# Minibinder design against a large polyvalent protein associated domain

The target was a large polyvalent protein associated domain-containing protein from Microbacteriaceae, and the sequence used may represent a single domain of it. The site spanned several strands, their neighbouring helices and nearby loops, and mixed aromatic and aliphatic side chains with charged and polar ones.

Target sequence: MSTMIPTKDVAKLLRTELRAAFPGVKFTVRCSTGTASAWMNVSWADGPTTGQVDEIAGRFEGRKFNGMTDSYDHQGSVLIAGQGAAMPEEVVYGCDGILTARTFTAAGHLEAQRVIETDSSIPYVRVCDEDGNLLKGAGNLIRPGDEVQIAGHGYSDWMDVHQAAHLALYERDLTPARTK

Starting minibinder, 64 residues: MRLKKLLYKLMENKKLTKKQAMGFFEYIVSVFNEDQDNGKLDDKEYKEMKKLLKKYKKEIIKMP

Structure prediction before any mutation:
Amino acid sequence: MSTMIPTKDVAKLLRTELRAAFPGVKFTVRCSTGTASAWMNVSWADGPTTGQVDEIAGRFEGRKFNGMTDSYDHQGSVLIAGQGAAMPEEVVYGCDGILTARTFTAAGHLEAQRVIETDSSIPYVRVCDEDGNLLKGAGNLIRPGDEVQIAGHGYSDWMDVHQAAHLALYERDLTPARTK
Amino acid sequence: MRLKKLLYKLMENKKLTKKQAMGFFEYIVSVFNEDQDNGKLDDKEYKEMKKLLKKYKKEIIKMP
């Protein structure tokens, strides 16, 4: 018989791991409420990529999608070290899924613009002004008429400046280097 | 609601690479979090949207 760690306690464990892995980055870990829903959202500004964060967060998901069977594989229980010489304890994380998302500050938008203008593999677009404010027409949601043209890839009909910034920065770690 | 339309529009775009799809997904999740923080989603909308986002993340993972 295994012990299930409640979603709130899984969130505490996740916050601890993220703080250890990315010191100086403020993570918001938000649990769902209500009936037995065991989901979390993780967000942060600039900082590490979602790939870096997903590597840590994925350890706490209790289910994993299996693309070969088009179904969910239950990850089952996890063994954790017992205190002292005690036998490892078998636990199950009470977490059905973790959604991670990075947001960008004005500094992040300016970096996206620099990347767009210097990386020829990325469709050219202007996403922000000189101060890092996203350009007019870039709402919080994609709508017809809010999109900007992005040359070279056929995205111009529906990509807005937010999507362009996220595309430019998806693989770029924005965490400042530590000063010795 | 508008987030659902955005997500479905993204899911219909077959020209995206896996990395591009993950980048756009990241943006959609950030808007979802902001809307919840600002009280723009009731409990039913919030739970429905989480289920859709989890499903789409799994579809992106299946991409080559």

All structures and binding effects described here were computed, and none was measured. Each variant was built on the current lead, meaning the best design up to that point, and compared with it.

## Lys19Arg

The first replacement exchanged one positive side chain for another in the binder's second helix. The starting design had no reliable placement on the target, so Lys19 had no known partners. Per the model, binding after Lys19Arg moved neither up nor down to any real degree. The variant could not be placed reliably either, and the starting design remained the current lead.

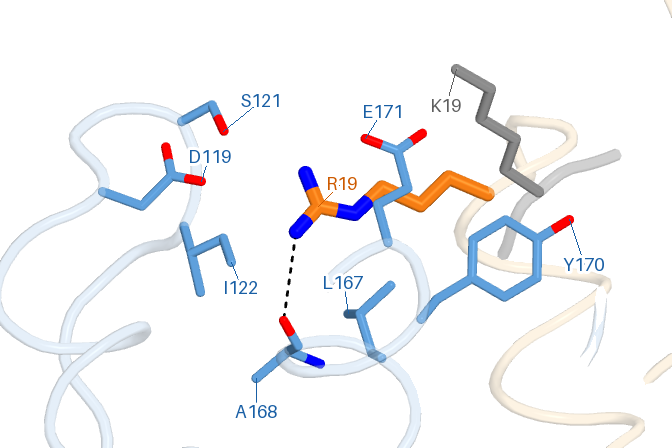
Lys19Arg near the target's Leu167, Tyr170 and Glu171, with the old side chain gray, the new one orange and target residues blue. Each close-up shows one of several predicted models, with close polar atoms joined by dashes; only those that persist from model to model count as bonds in the text.

## Phe24Leu and Lys57Asn

This variant put a smaller hydrophobic residue in the second helix and removed a positive charge from the third. Neither original residue had contacts that could be assigned. Versus the current lead, the pair was predicted to bind worse and was dropped. The position of the binder remained uncertain, leaving no structural explanation.

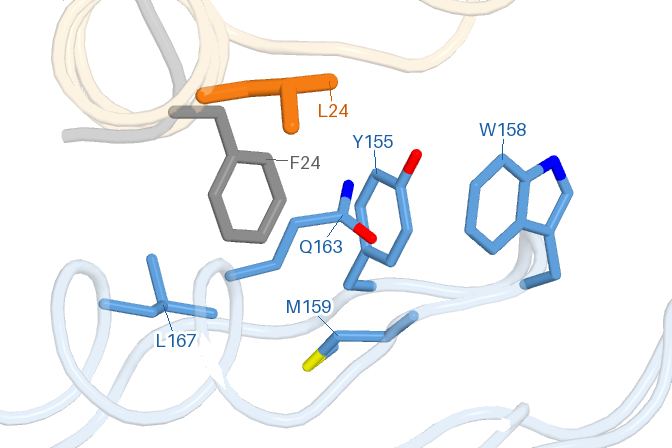
Phe24Leu beside the target's Tyr155, Gln163 and Leu167.

## Phe24Leu and Val29Ala

Here Phe24Leu was paired with a shortening of Val29, also in the second helix and also without assigned contacts. The short version for this pair: likely better binding. It became the current lead.

The binder now had a credible pose, with Leu24 against the target's Gln163 and Ala29 grazing the target's Thr100 and Ala101. Smaller side chains may have let the helix settle closer, and alanine also favors helices more than valine does. Neither replacement was tested alone, so the credit belonged to the pair.

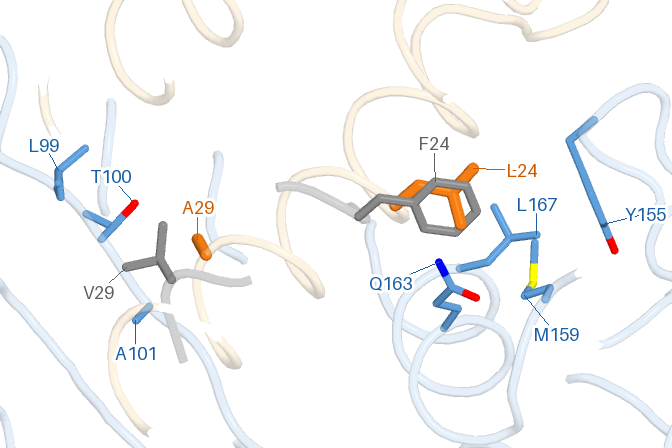
Phe24Leu and Val29Ala with the target's Thr100, Ala101, Tyr155 and Gln163.

## Gln20Asp and Asp37Gln

In the second helix, Gln20 rested on the target's Leu167, and Asp37 formed a salt bridge with the target's Arg30. Replacing both did not appreciably alter the binder's predicted affinity, and the current lead stayed.

Asp20 kept the Leu167 contact and hydrogen-bonded to the target's His153, while neutral Gln37 only brushed the target's Arg30 and Ser43. The binder's Leu24 and Tyr27 also picked up packing. These gains may have offset the lost salt bridge, or neither change may have mattered much.

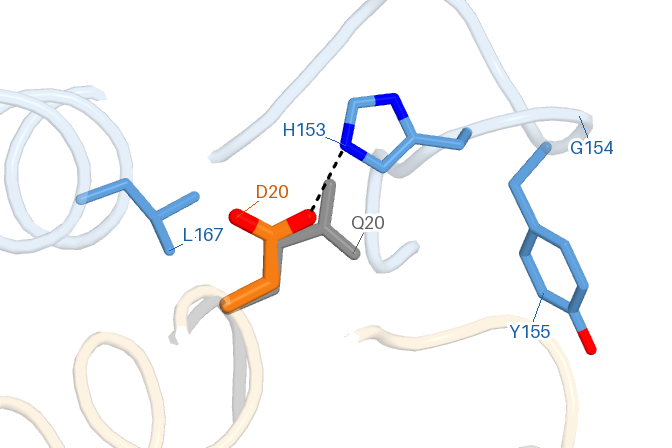
Gln20Asp with the target's His153, Gly154, Tyr155 and Leu167.

## Gly23Ile

Gly23, in the second helix, lightly touched the target's helical residues His166, Leu167 and Tyr170. Relative to the current lead, Gly23Ile was predicted to bind far worse, and it was discarded. The variant had no dependable pose. The two helices probably passed so close here that a branched side chain had no room.

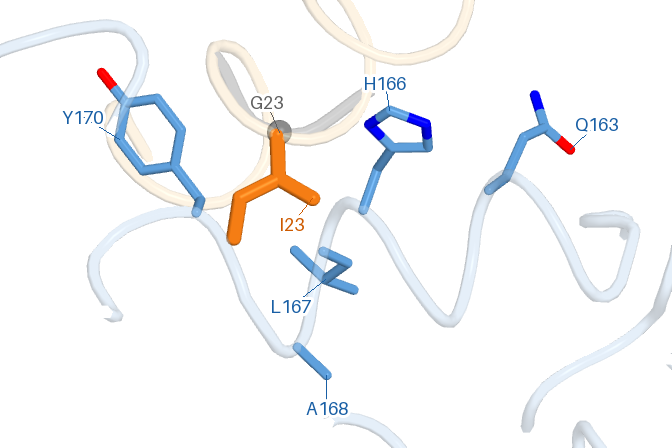
Gly23Ile laid onto the earlier design's pose, with the target's His166, Leu167 and Tyr170.

## Glu26Lys

One turn further along, Glu26 hydrogen-bonded to the target's Thr50 and His166 and packed against both, as well as the target's Arg102. Binding-wise, the Glu26Lys variant was severely impaired in the prediction and was not kept. It could no longer be placed with confidence. Lysine cannot accept hydrogen bonds as a carboxylate does, and its charge would probably be unwelcome beside Arg102.

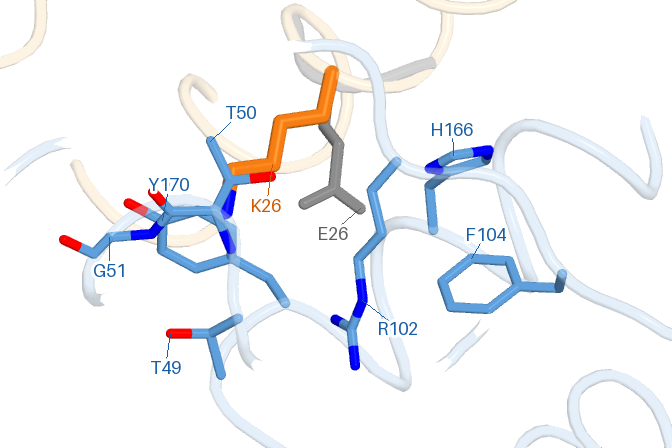
Glu26Lys laid onto the earlier design's pose, with the target's Thr50, Arg102 and His166.

## Lys51Arg and Lys58Ile

In the third helix, Lys51 skimmed the target's Trp39, while Lys58 lay against the target's Phe65 and hydrogen-bonded to its backbone. Per the model, binding moved downward after the two replacements, so the current lead stood. No reliable pose remained. Isoleucine's side chain cannot make that hydrogen bond, but the cost could have come from either change.

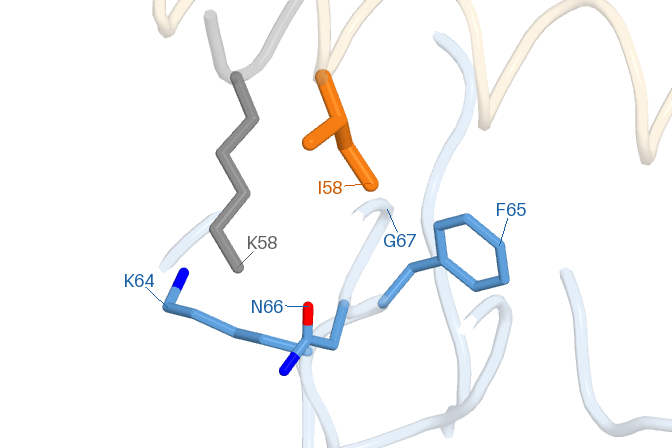
Lys58Ile with the target's Lys64, Phe65 and Asn66.

## Lys50Tyr

Lys50, in the third helix, hydrogen-bonded to the target's Ser32 and lay across the target's strand residues Trp39 and Leu99. Versus the current lead, Lys50Tyr was predicted to bind far better, and it took over as lead.

Tyr50 packed on the same Trp39 and Leu99 and hydrogen-bonded to the target backbone at Met40, Gly97 and Leu99. The pose shifted: the binder's Lys47 gained contact with Trp39, and its Lys54 moved from Trp39 to the target's Ile98 backbone and Leu99. The binder's Tyr27 lost a hydrogen bond to the target's Asp160. Tyrosine probably suited this spot because its rigid ring could cover a hydrophobic surface while its hydroxyl reached polar backbone atoms.

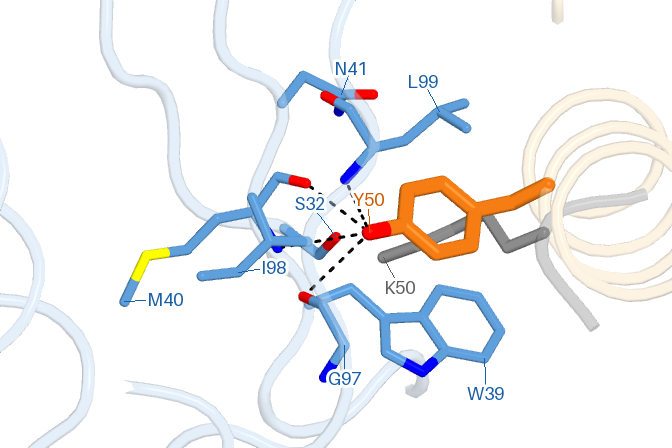
Lys50Tyr with the target's Trp39, Met40, Gly97 and Leu99.

## Glu26Asn

In the shifted pose, Glu26 hydrogen-bonded to the target's Thr50 and packed on the target's His166 and Tyr170. The short version for Glu26Asn: likely much worse binding. It was set aside.

Asn26 held on to Thr50 but lost the other partners. The pose moved again, bringing the binder's Leu24 onto the target's Tyr155 and breaking the bond between its Lys54 and the target's Ile98 backbone. Together with the lysine result, this suggested that the position needed glutamate's negative charge, its reach, or both.

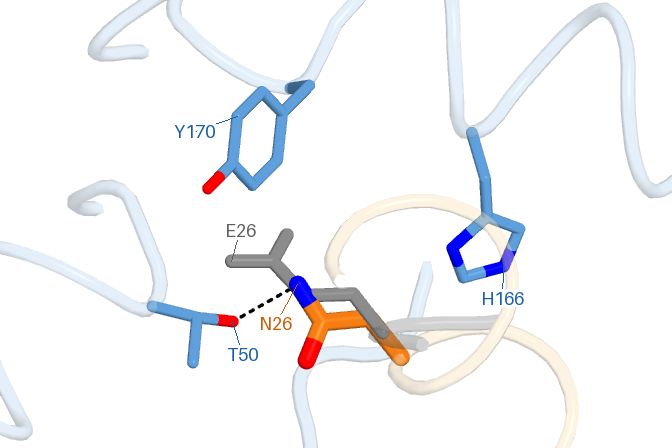
Glu26Asn with the target's Thr50, His166 and Tyr170.

## Lys47Trp

Lys47, a turn before Tyr50 in the binder's third helix, packed on the target's Trp39. The Lys47Trp change decreased the binder's predicted affinity and was not carried forward.

Trp47 contacted the target's Ser37 and Trp39, but the pose shifted. The binder's Lys19 lost its salt bridge to the target's Glu171, its Tyr46 lost a hydrogen bond to the target's Ser32, and its Lys51 left Trp39. The bulky ring seemed to fit only by displacing the binder.

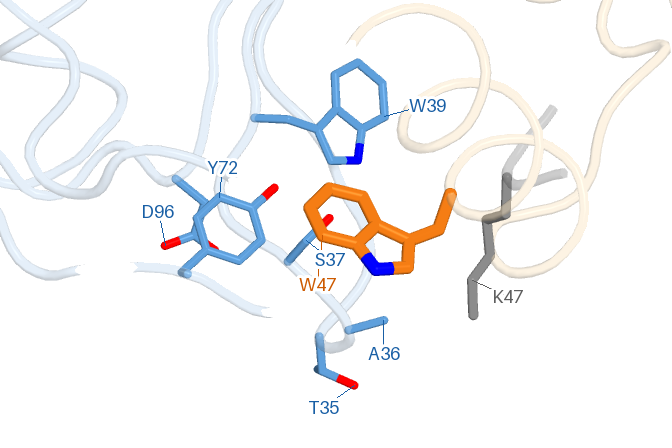
Lys47Trp with the target's Ala36, Ser37 and Trp39.

## Gln20Glu and Lys58Arg

Gln20 still rested on the target's Leu167, whereas Lys58 by now had no consistent partner. Relative to the current lead, this pair was predicted to bind better, and it became the new lead.

Glu20 packed on the target's His153, Gly154 and Leu167 and hydrogen-bonded to the Gly154 backbone. Arg58 found no lasting contact. The binder's Lys19 and Ala29 gained packing on the target's Glu171 and Ala101, respectively. The contacts pointed toward Glu20, which may have reached backbone that the shorter Asp20 had not, but no variant separated it from Arg58.

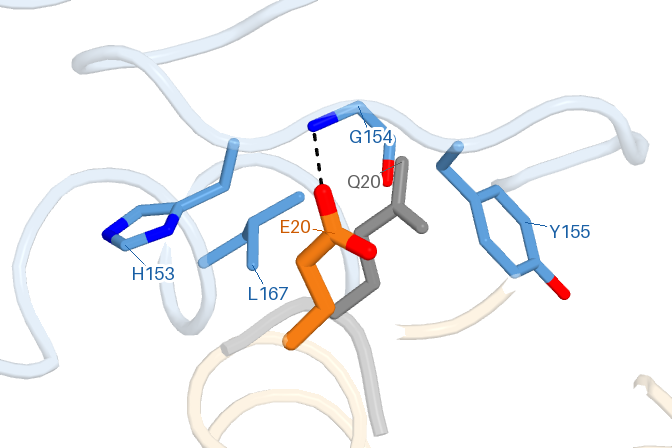
Gln20Glu with the target's His153, Gly154 and Leu167.

## Asn33Thr and Tyr50Lys

Asn33, in the second helix, packed on the target's Ala101. Tyr50 lay on the target's Trp39 and Leu99 and bonded to the target backbone at Met40 and Gly97 through Leu99. Binding-wise, the double variant was modelled as greatly impaired, and it was dropped.

Thr33 only grazed the target's Ser43 and Ala101. Lys50 returned to the target's Ser32 and still touched Trp39, but the backbone bonds were gone, and the binder's Tyr46 and Lys47 came off Trp39. Given the earlier Lys50Tyr result, losing tyrosine was the likely main cause, though Thr33 may have contributed.

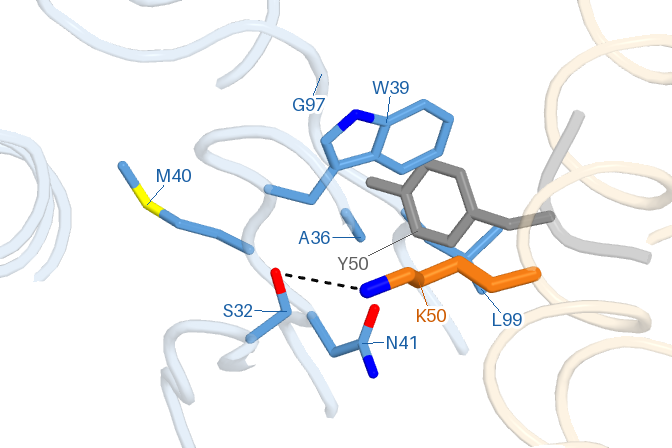
Tyr50Lys with the target's Ser32, Trp39 and Leu99.

## Glu26Asp and Tyr50Lys

This variant shortened Glu26, which bonded to the target's Thr50 and His166 and touched its Arg102, and put lysine in place of Tyr50 on the target's strands. Per the model, binding moved sharply downward, leaving the current lead in place.

Asp26 kept the bond to Thr50 but lost the His166 bond and the Arg102 contact. Lys50 again lacked tyrosine's backbone bonds. The contacts hinted that length mattered at position 26 even with the charge retained, but Tyr50Lys alone might have explained the drop.

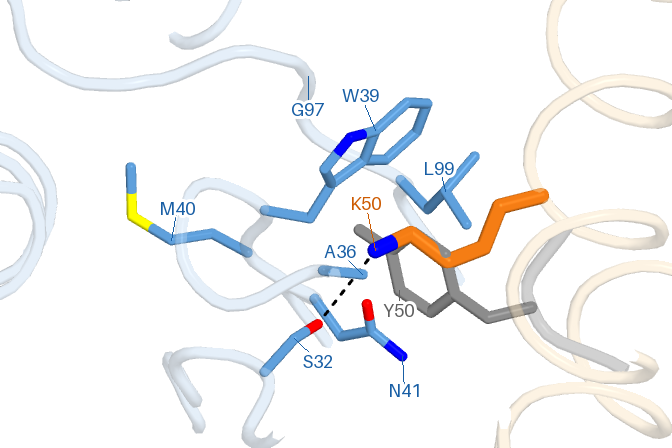
Tyr50Lys with the target's Trp39, Met40, Gly97 and Leu99.

## Glu26Leu and Tyr50Asp

The same positions received a hydrophobic residue where Glu26 met the target's Thr50 and His166, and a short acid where Tyr50 covered the target's Trp39 and Leu99. Versus the current lead, the variant was predicted to bind far worse and was rejected. No trustworthy pose remained. Leucine offered no side-chain hydrogen bonds and aspartate little hydrophobic surface, so either could have been responsible.

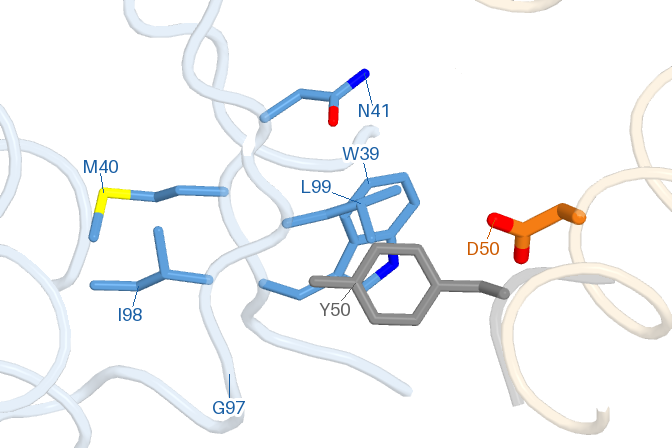
Tyr50Asp with the target's Trp39, Gly97, Ile98 and Leu99.

## Asp37Glu

Asp37, in the second helix, formed a salt bridge with the target's Arg30. The short version for Asp37Glu: likely no real change in binding. Glu37 preserved the bridge and added packing on Arg30, suggesting that this flexible partner accepted either length. Asp37 was retained.

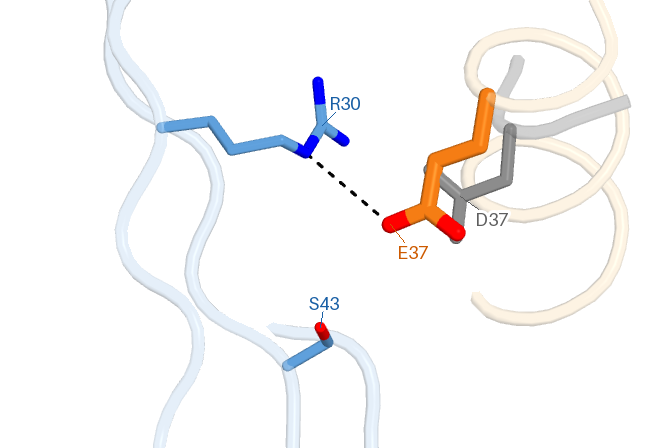
Asp37Glu with the target's Arg30 and Ser43.

## The best design

The best design carried Gln20Glu, Phe24Leu, Val29Ala, Lys50Tyr and Lys58Arg. It had a confidently modelled interface and was predicted to bind far better than the start.

Final sequence: MRLKKLLYKLMENKKLTKKEAMGLFEYIASVFNEDQDNGKLDDKEYKEMYKLLKKYKREIIKMP

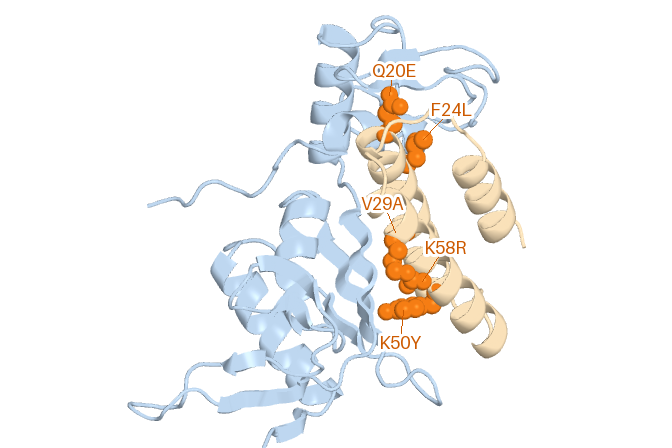
The whole final complex, with the target pale blue, the binder pale orange and side chains that differ from the start as orange spheres.

## What this target wants from a binder

The predictions favored two main anchors. One was tyrosine at binder position 50, covering the target's Trp39 and Leu99 while bonding to nearby backbone. The other was glutamate at binder position 26, reaching the target's Thr50 and His166 beside Arg102.

Along the second helix, they favored glycine at 23 and, on evidence from paired replacements only, glutamate at 20, leucine at 24 and alanine at 29. Either acid served at 37. In the modelled complex, the binder's Lys19, Lys54 and Lys57 formed salt bridges with the target's Glu171, Glu61 and Asp54, respectively, while its Tyr46, Lys47 and Lys51 surrounded the target's Trp39.

The predictions argued against a bulky residue such as isoleucine at 23, lysine or asparagine at 26, tryptophan at 47, and giving up the tyrosine at 50.